Engineer: The target is HigA, an HTH-type transcriptional regulator and antitoxin from Halomonas: MNALASIEDVKSVFRTVPFLTHIRTEQEYQDALALVDELIEDVDSNVALIERLSDVIEEWENTDPDFVEFNAGVAALDSVDMLKFLMEQRGLGIADLPEIGSKSLVSKILNRRGRELTRRHIEALSRRFGVSPALFFGTGG

The starting design is a 91-residue minibinder: MSEEEKRDEIIDLLIEQVEYYEEQGKISKEFKDAIVDLLRAVREGAPPEEIARKLREALREAARDLGPQVYVTYFVVKMFVDAVEEAMRRR

Structure prediction before any mutation:
């Protein structure tokens, strides 16, 4: 097959599936999601198309104000936020963390008053709460 | 215990935790279902492209689940993204 004959086939695809370049509407977004769901049934045959559709889907999602707010909220979580969450889930107070130190130290850390969790603190908390140490660091994303 | 068995145990514990949060009304059923679907696909060794799609689907459901307990949603997302990334890195 020569390249000129293939060019008309390519033009026809872009006319039929215009969101291959970028998504413009919610309907195109839903159509793109449905198409990826179908193509994933045979990844080996469809990998390039899945990757292209994934790119345009991601671009659309990154402009959604709700998704932008969500990503910013996750990215803003730090080690103190994670510790507060775990303490709340377990009903723990500042006296219940001897692996960090005194009540005064814990209070300063939780209120971000000049004292921070050290690597050693995070390792101890990871063991106590049964979570990955990575959860105490920001995602950047 | 093998690396695969440890991964499967961690995934099972996360599924139980997510189901518990949904039972307590802290996350939506739709978000819970998407995470469970993702975690099962990871355990079953699904292709990376399928895992990536299911991860995005779970993140979309999380973003739609922005109720009064949104910080629970944020922390659940952090926990499962980290677990999935670890599982994929070990392949």
């Amino acid at each position: 097959m020569n390249a000129l004959a293939s060019i008309e086939d390519v033009k026809s695809v872009f006319r039929t599936v215009p969101f291959l370049t970028h998504i413009r509407t919610e309907q195109e977004y839903q159509d793109a999601l449905a198409l990826v769901d179908e193509l994933i049934e045979d990844v080996d045959s469809n990998v390039a198309l899945i990757e292209r559709l994934s790119d345009v889907i991601e671009e659309w999602e990154n402009t959604d104000p709700d998704f932008v707010e969500f990503n910013a909220g996750v990215a803003a979580l730090d080690s103190v936020d994670m510790l507060k969450f775990l303490m709340e889930q377990r009903g723990l107070g500042i006296a219940d963390l001897p692996e960090i130190g005194s009540k005064s130290l814990v209070s300063k850390i939780l209120n971000r008053r000049g004292r921070e969790l050290t690597r050693r603190h995070i390792e101890a908390l990871s063991r106590r709460f049964g979570v990955s140490p990575a959860l105490f660091f920001g995602t950047g994303g | 215990m093998s690396e695969e068995e440890k991964r499967d145990e961690i995934i099972d514990l996360l599924i139980e935790q997510v189901e518990y949060y949904e039972e307590q009304g802290k996350i939506s059923k739709e978000f819970k279902d998407a995470i469970v679907d993702l975690l099962r696909a990871v355990r079953e060794g699904a292709p990376p492209e399928e895992i990536a799609r299911k991860l995005r689907e779970a993140l979309r459901e999380a973003a739609r689940d922005l109720g009064p307990q949104v910080y629970v949603t944020y922390f659940v997302v952090k926990m499962f993204v980290d677990a999935v990334e670890e599982a994929m890195r070990r392949r």

How does it sit on the target?

Analyst: All structures and binding outcomes here are computed predictions, and none has been measured. The binder uses helices 3 and 4. On helix 3, Arg53 forms a salt bridge with target Asp37, Arg56 hydrogen bonds to target Ser54, and Leu59, Ala62 and Ala63 cover the target's Phe67 and Phe70. Helix 4 lies along a mostly hydrophobic surface that includes target Phe70, Leu77, Met82, Phe85 and Leu135.

Engineer: Call the best design so far the parent. What does mutating binder Leu59 to Val do?

Analyst: That design is expected to be a much weaker binder. Leu59 rests against target Phe67, and with valine no reliable pose emerges. Valine is shorter and less suited to a helix, so lost reach or stability could be responsible.

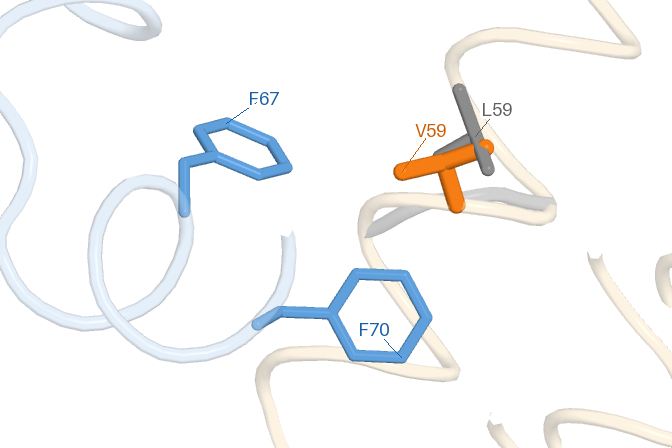
Leu59 to Val near target Phe67 and Phe70, with the old side chain gray, the new one orange and target residues blue. Here and below, any dashes link polar atoms that lie close in one sampled model; some don't hold up in repeat predictions, and the text doesn't count them.

Engineer: What about Ala62 to Leu, Ala63 to Gln and Phe75 to Pro?

Analyst: Much weaker binding is predicted. Both alanines sit against target Phe70, while binder Phe75 meets target Leu77, Asp81, Met82 and Phe85. The new arrangement is uncertain. Proline may disrupt helix 4 and the larger residues may crowd the interface, but their effects can't be separated.

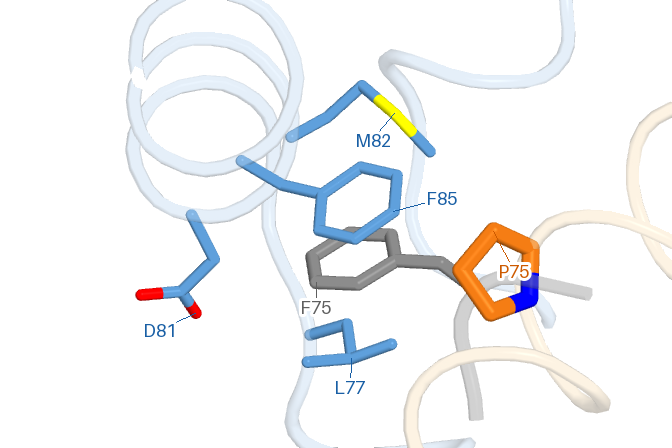
Phe75 to Pro, laid onto the parent's pose, with target Leu77, Asp81, Met82 and Phe85.

Engineer: And Ala62 to Arg, Leu66 to Arg and Val72 to Tyr?

Analyst: This is also expected to be a far weaker binder. In the parent, Ala62 contacts target Phe70, the loop residue Leu66 grazes it, and Val72 has no consistent partner. The design can't be placed reliably, perhaps because two arginines suit that hydrophobic patch poorly.

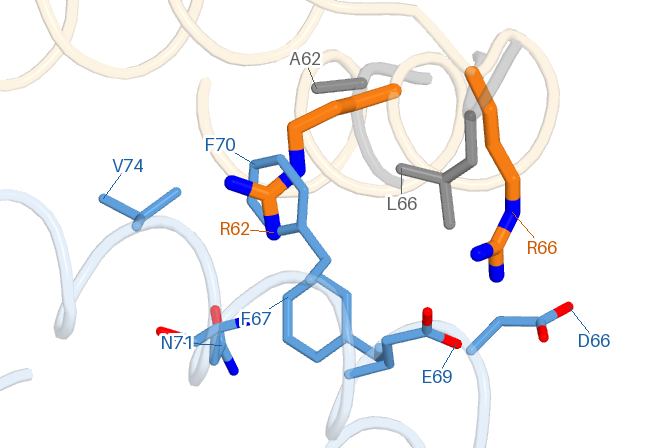
Ala62 to Arg and Leu66 to Arg, laid onto the parent's pose, near target Phe67, Glu69 and Phe70.

Engineer: How does Tyr74 to Leu fare alone, on helix 4?

Analyst: The prediction is a much weaker binder. Tyr74 spans target Phe70, Gly73, Val74 and Leu77, and the leucine design has no dependable pose. That suggests a smaller hydrophobic side chain can't replace tyrosine here.

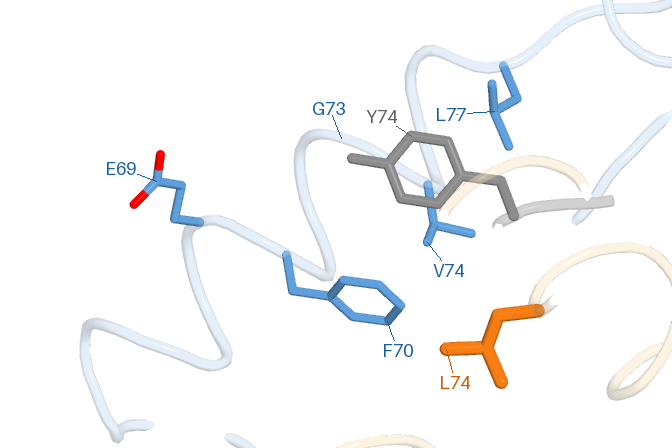
Tyr74 to Leu beside target Phe70, Gly73, Val74 and Leu77.

Engineer: Take Arg56 to Glu, Ala62 to Gly and Val77 to Phe.

Analyst: Expected binding falls sharply. Arg56 had bonded to target Ser54, and the other two touched target Phe70. With the new contacts unresolved, charge reversal, a helix loosened by glycine and crowding by phenylalanine are all possible causes.

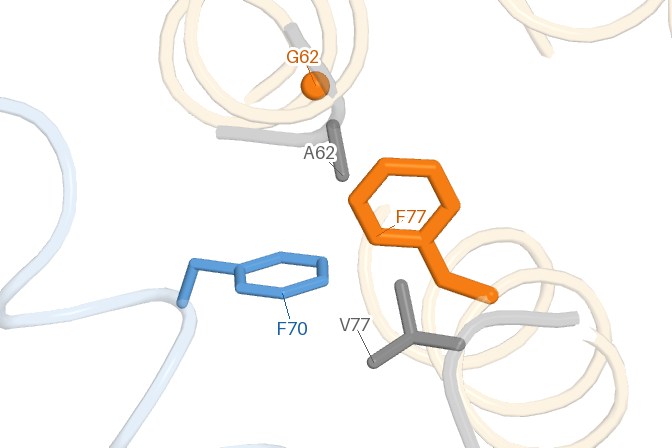
Val77 to Phe and Ala62 to Gly around target Phe70.

Engineer: What of Tyr74 to Phe, Phe75 to Glu and Val77 to Ile?

Analyst: Together they are expected to make a much weaker binder. The original residues cover the target from Phe70 to Phe85, and no trustworthy pose remains. Putting glutamate on a largely nonpolar patch may be costly, although the milder mutations could matter too.

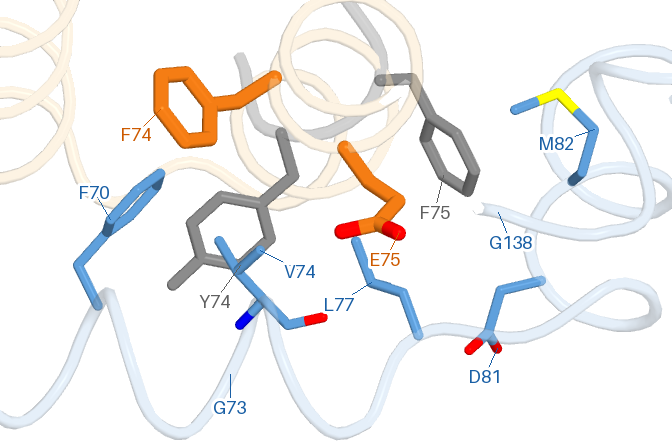
Tyr74 to Phe and Phe75 to Glu near target Phe70, Leu77, Asp81 and Met82.

Engineer: And Phe75 to Asp with Met79 to Phe?

Analyst: Again, predicted binding is far weaker. Phe75 lay beside target Leu77 and Asp81, and Met79, a turn further along, against target Leu135. Aspartate might repel the target's Asp81, but the pose is too uncertain to say.

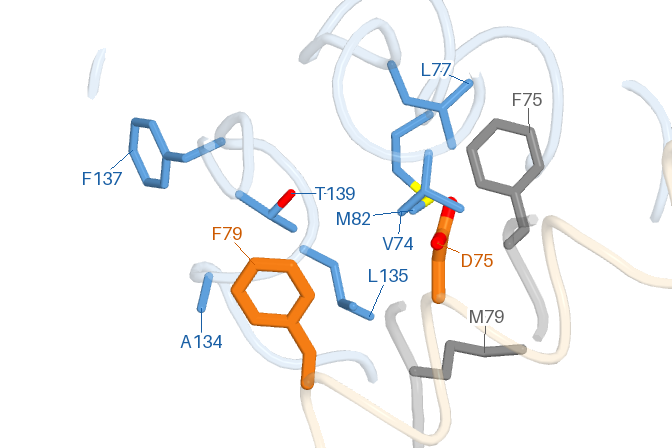
Met79 to Phe and Phe75 to Asp, laid onto the parent's pose, with target Leu77, Met82 and Leu135.

Engineer: How about Tyr21 to Asn on helix 1, with Ala62 to Met and Tyr74 to Phe?

Analyst: A much weaker binder is expected. Tyr21 only brushed target Phe85 and Gln89, while Ala62 and Tyr74 both met target Phe70. There is no clear pose to show which mutation matters. The starting design is still the parent.

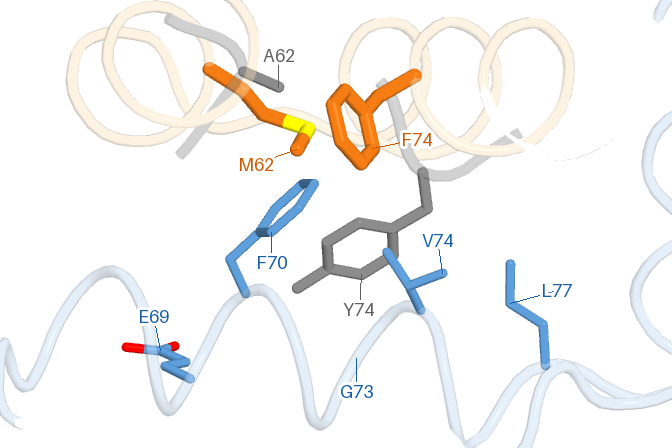
Tyr74 to Phe and Ala62 to Met, laid onto the parent's pose, near target Phe70, Val74 and Leu77.

Engineer: What happens with Leu59 to Arg?

Analyst: It is expected to be a much stronger binder, and it becomes the parent. Arginine keeps leucine's contact with target Phe67, and adds contact with the target's Phe70, a salt bridge to its Glu61 and hydrogen bonds to its Asn62 and Asn71. A long nonpolar stem with a charged tip seems to suit aromatic rings bordered by polar groups.

The pose also shifts. Binder Leu13 now meets target Gln89, and binder Leu14 and Gln17 engage target Phe85. In exchange, binder Tyr74 leaves target Gly73 and Val74, and binder Phe75 leaves target Asp81.

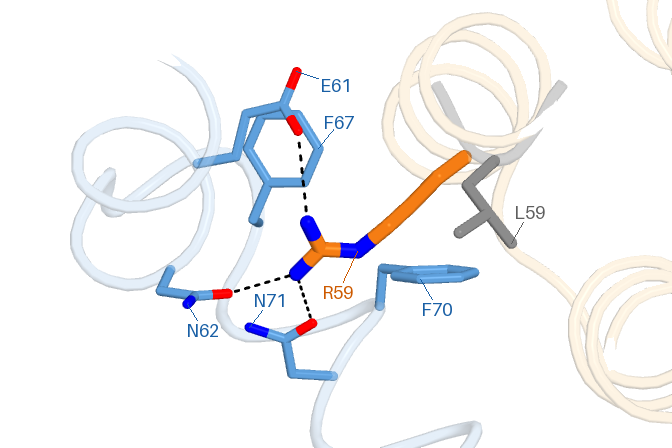
Leu59 to Arg among target Glu61, Asn62, Phe67, Phe70 and Asn71.

Engineer: On that parent, what do Arg56 to Tyr, Ala63 to Tyr and Tyr71 to Asn give?

Analyst: They give a far weaker predicted binder. Arg56 bonded to target Ser54, Ala63 sat against target Phe67 and Phe70, and Tyr71 on helix 4 covered target Phe70, Gly73, Val74 and Leu77. No convincing pose survives. Crowding at 63 or lost coverage at 71 is plausible, but neither is isolated.

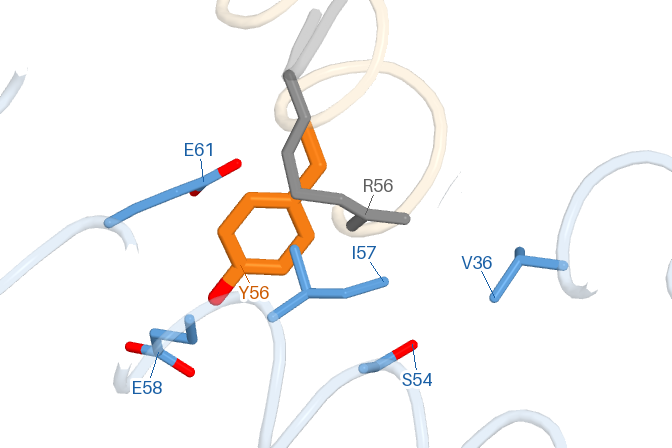
Arg56 to Tyr near target Ser54, Ile57, Glu58 and Glu61.

Engineer: And Lys26 to Arg, in a loop, with Arg56 to Phe?

Analyst: This design is expected to be a stronger binder, so both mutations carry forward. Lys26 hardly reached target Glu88, whereas Arg26 forms a salt bridge with it. Phe56 gives up a hydrogen bond but lies across target Ser54, Ile57 and Glu58, probably burying more surface. Binder Arg53 also gains contact with target Leu33. This comparison can't divide the credit.

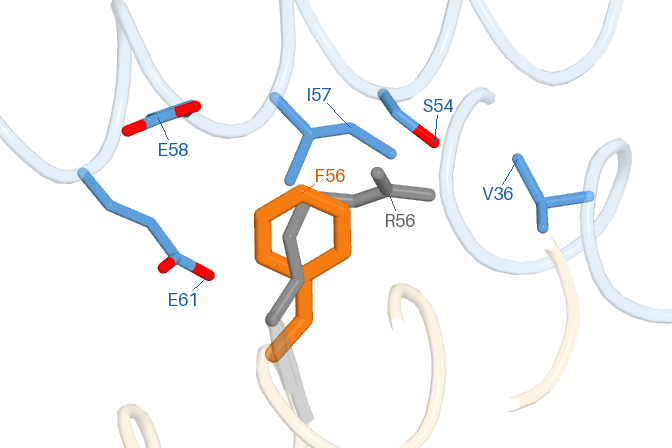
Arg56 to Phe near target Ser54, Ile57, Glu58 and Glu61.

Engineer: What about Leu13 to Asp on helix 1 and Thr73 to Leu on helix 4?

Analyst: Binding is predicted to be much weaker. Leu13 leaned on target Gln89 and Arg90, but aspartate only skims Gln89. Leu73 still meets target Phe85 as threonine did, while binder Leu14, Gln17 and Tyr21 lose interactions with that residue. Either mutation may be loosening helix 1's hold.

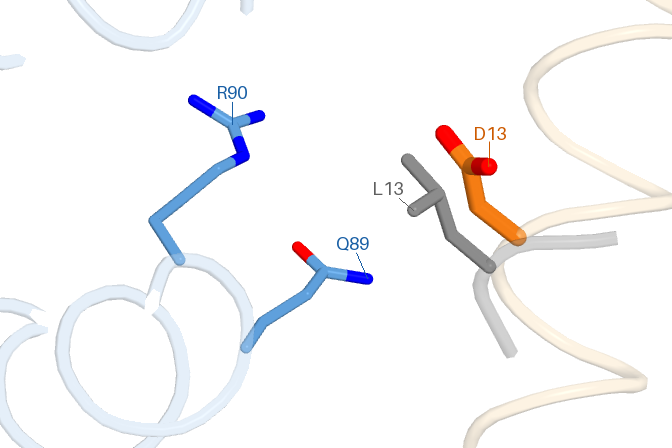
Leu13 to Asp beside target Gln89 and Arg90.

Engineer: How do Tyr71 to Ile, Phe75 to Ala and Met79 to His fare?

Analyst: A stronger binder is expected, and this is the new parent. Ile71 keeps tyrosine's contacts with target Phe70, Gly73, Val74 and Leu77. Ala75 retains only faint contact where phenylalanine reached widely, and His79 keeps target Leu135 but loses Ala134. The contacts don't explain the gain.

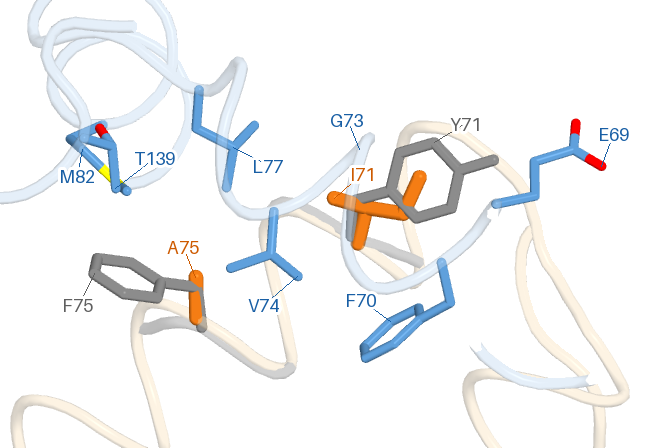
Tyr71 to Ile and Phe75 to Ala with target Phe70, Gly73, Val74, Leu77 and Met82.

Engineer: And Leu66 to Ser with Val76 to Ala?

Analyst: Expected binding is about the same, so the parent stays. Ser66 keeps target Phe70 but drops Glu69, and Ala76 on helix 4 still touches target Phe85. Binder Val72 picks up target Met82. Smaller side chains appear tolerable at this pair of positions.

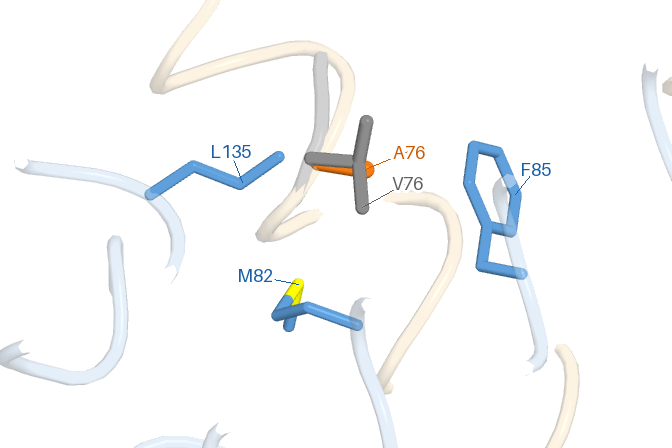
Val76 to Ala near target Met82, Phe85 and Leu135.

Engineer: What does Tyr21 to His do?

Analyst: It leaves predicted binding essentially unchanged and isn't kept. Histidine preserves the hydrogen bond to target Glu88 but loses tyrosine's contact with target Phe85. Binder Arg26 loses its salt bridge to that glutamate while binder Gln17 gains a hydrogen bond to it, so the changes may offset each other.

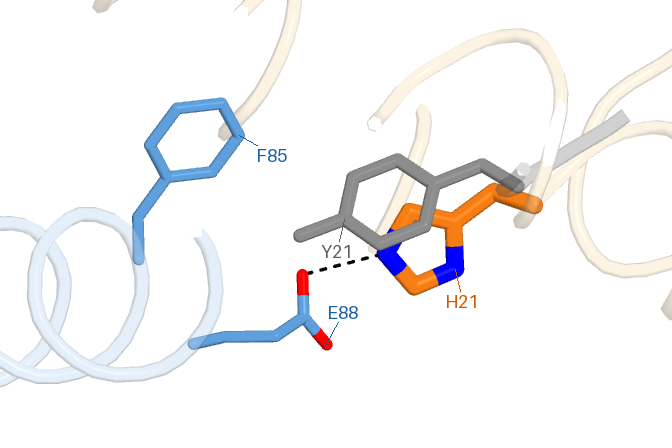
Tyr21 to His beside target Phe85 and Glu88.

Engineer: Take Leu13 to Glu, Phe56 to Arg and Ala62 to Met.

Analyst: That is expected to be a much weaker binder. Glu13 trades leucine's packing for a salt bridge with target Arg90, and Arg56 only grazes the helix that phenylalanine covered. Met62 still meets target Phe70, but binder Ala63 and Ile71 lose it. The new charge pair apparently can't make up for the lost packing.

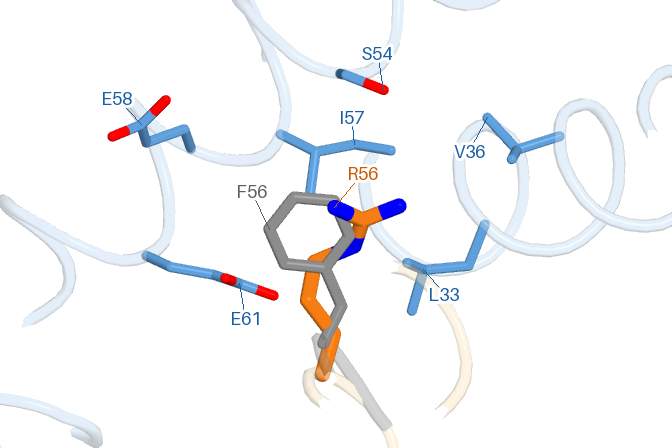
Phe56 to Arg with target Val36, Ser54, Ile57 and Glu61.

Engineer: How about Gln17 to Trp, on helix 1?

Analyst: Predicted binding drops steeply. Gln17 hydrogen bonds to target Gln89 and to the backbone of target Phe85. Tryptophan touches both residues but makes neither bond, and binder Val72 and Thr73 lose contacts too. This site seems to need glutamine's polar amide more than extra bulk.

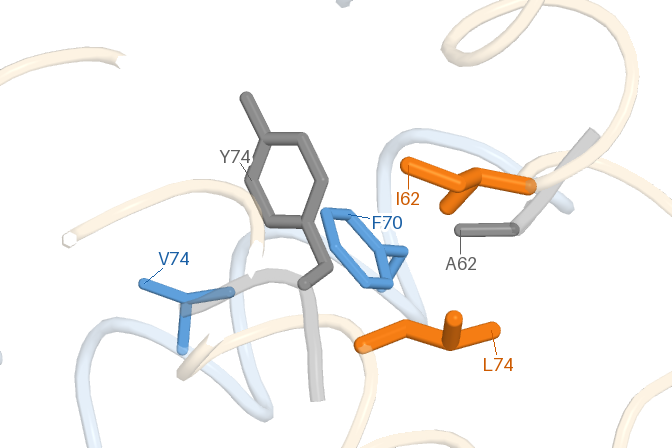
Gln17 to Trp near target Phe85, Glu88 and Gln89.

Engineer: And Phe56 to Arg by itself?

Analyst: It is expected to be a weaker binder. Phe56 covers target Ser54, Ile57, Glu58 and Glu61, whereas arginine keeps only Ser54. Binder Arg60 gains a salt bridge to target Glu61, but the ring's broad contact appears to be worth more. Since the loss was larger with Glu13 and Met62 present, one or both probably added to it.

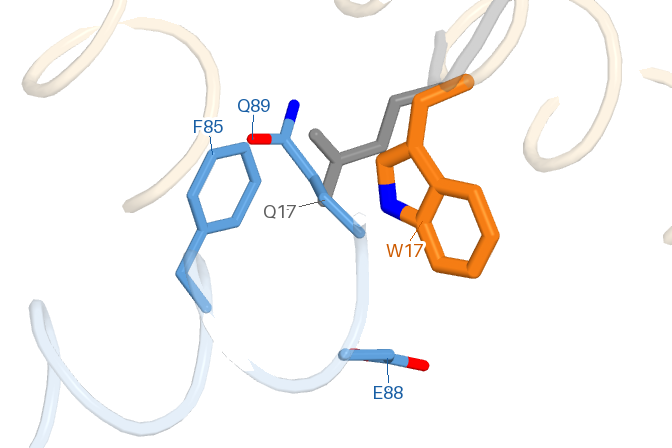
Phe56 to Arg beside target Ser54, Ile57, Glu58 and Glu61.

Engineer: Which design comes out best overall?

Analyst: The one carrying Lys26 to Arg, Arg56 to Phe, Leu59 to Arg, Tyr71 to Ile, Phe75 to Ala and Met79 to His.

Engineer: And how do Arg26 to Asn, Ala62 to Ile and Tyr74 to Leu compare with it?

Analyst: They are expected to make a much weaker binder. Arg26 paired with target Glu88, and Ala62 and Tyr74 met target Phe70. The new pose is unreliable, and no single mutation can be blamed.

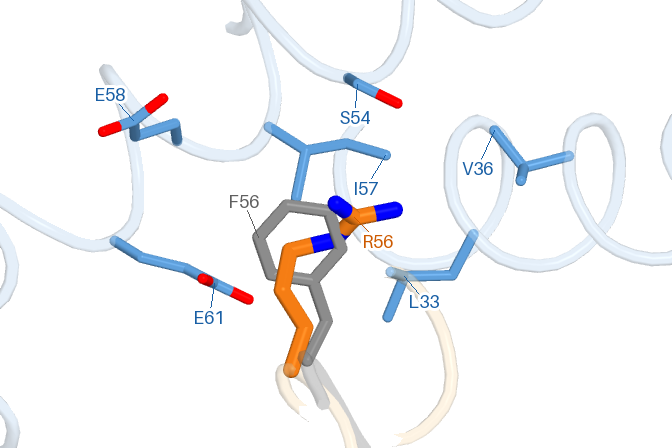
Phe56 to Arg with target Leu33, Val36, Ser54 and Ile57.

Engineer: What is the best design's sequence?

Analyst: It has a confidently modelled interface and is expected to be a much stronger binder than the start: MSEEEKRDEIIDLLIEQVEYYEEQGRISKEFKDAIVDLLRAVREGAPPEEIARKLFEARREAARDLGPQVIVTYAVVKHFVDAVEEAMRRR

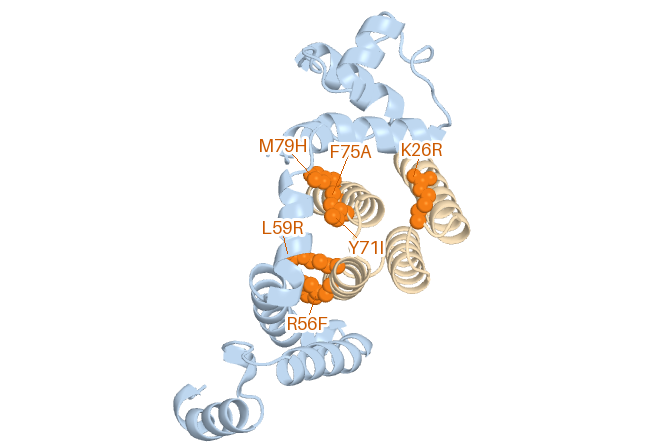
The whole final complex, with the target pale blue, the binder pale orange and side chains that differ from the start as orange spheres.

Engineer: So what does this target want from a binder?

Analyst: The predictions favor arginine at binder position 59, reaching across the target's Phe67 and Phe70 to its Glu61, and phenylalanine at 56, lying over target Ile57. On helix 1 they favor a hydrogen-bonding glutamine at 17 and probably leucine at 13. On helix 4, they favor tyrosine over leucine at 74. Binder Arg26, Ile71, Ala75 and His79 are supported only in combination.

They argue against valine at 59 and tryptophan at 17. Less certainly, because other mutations came along, they disfavor replacing the alanines at 62 and 63, putting acids at 13 or 75, and placing proline in helix 4.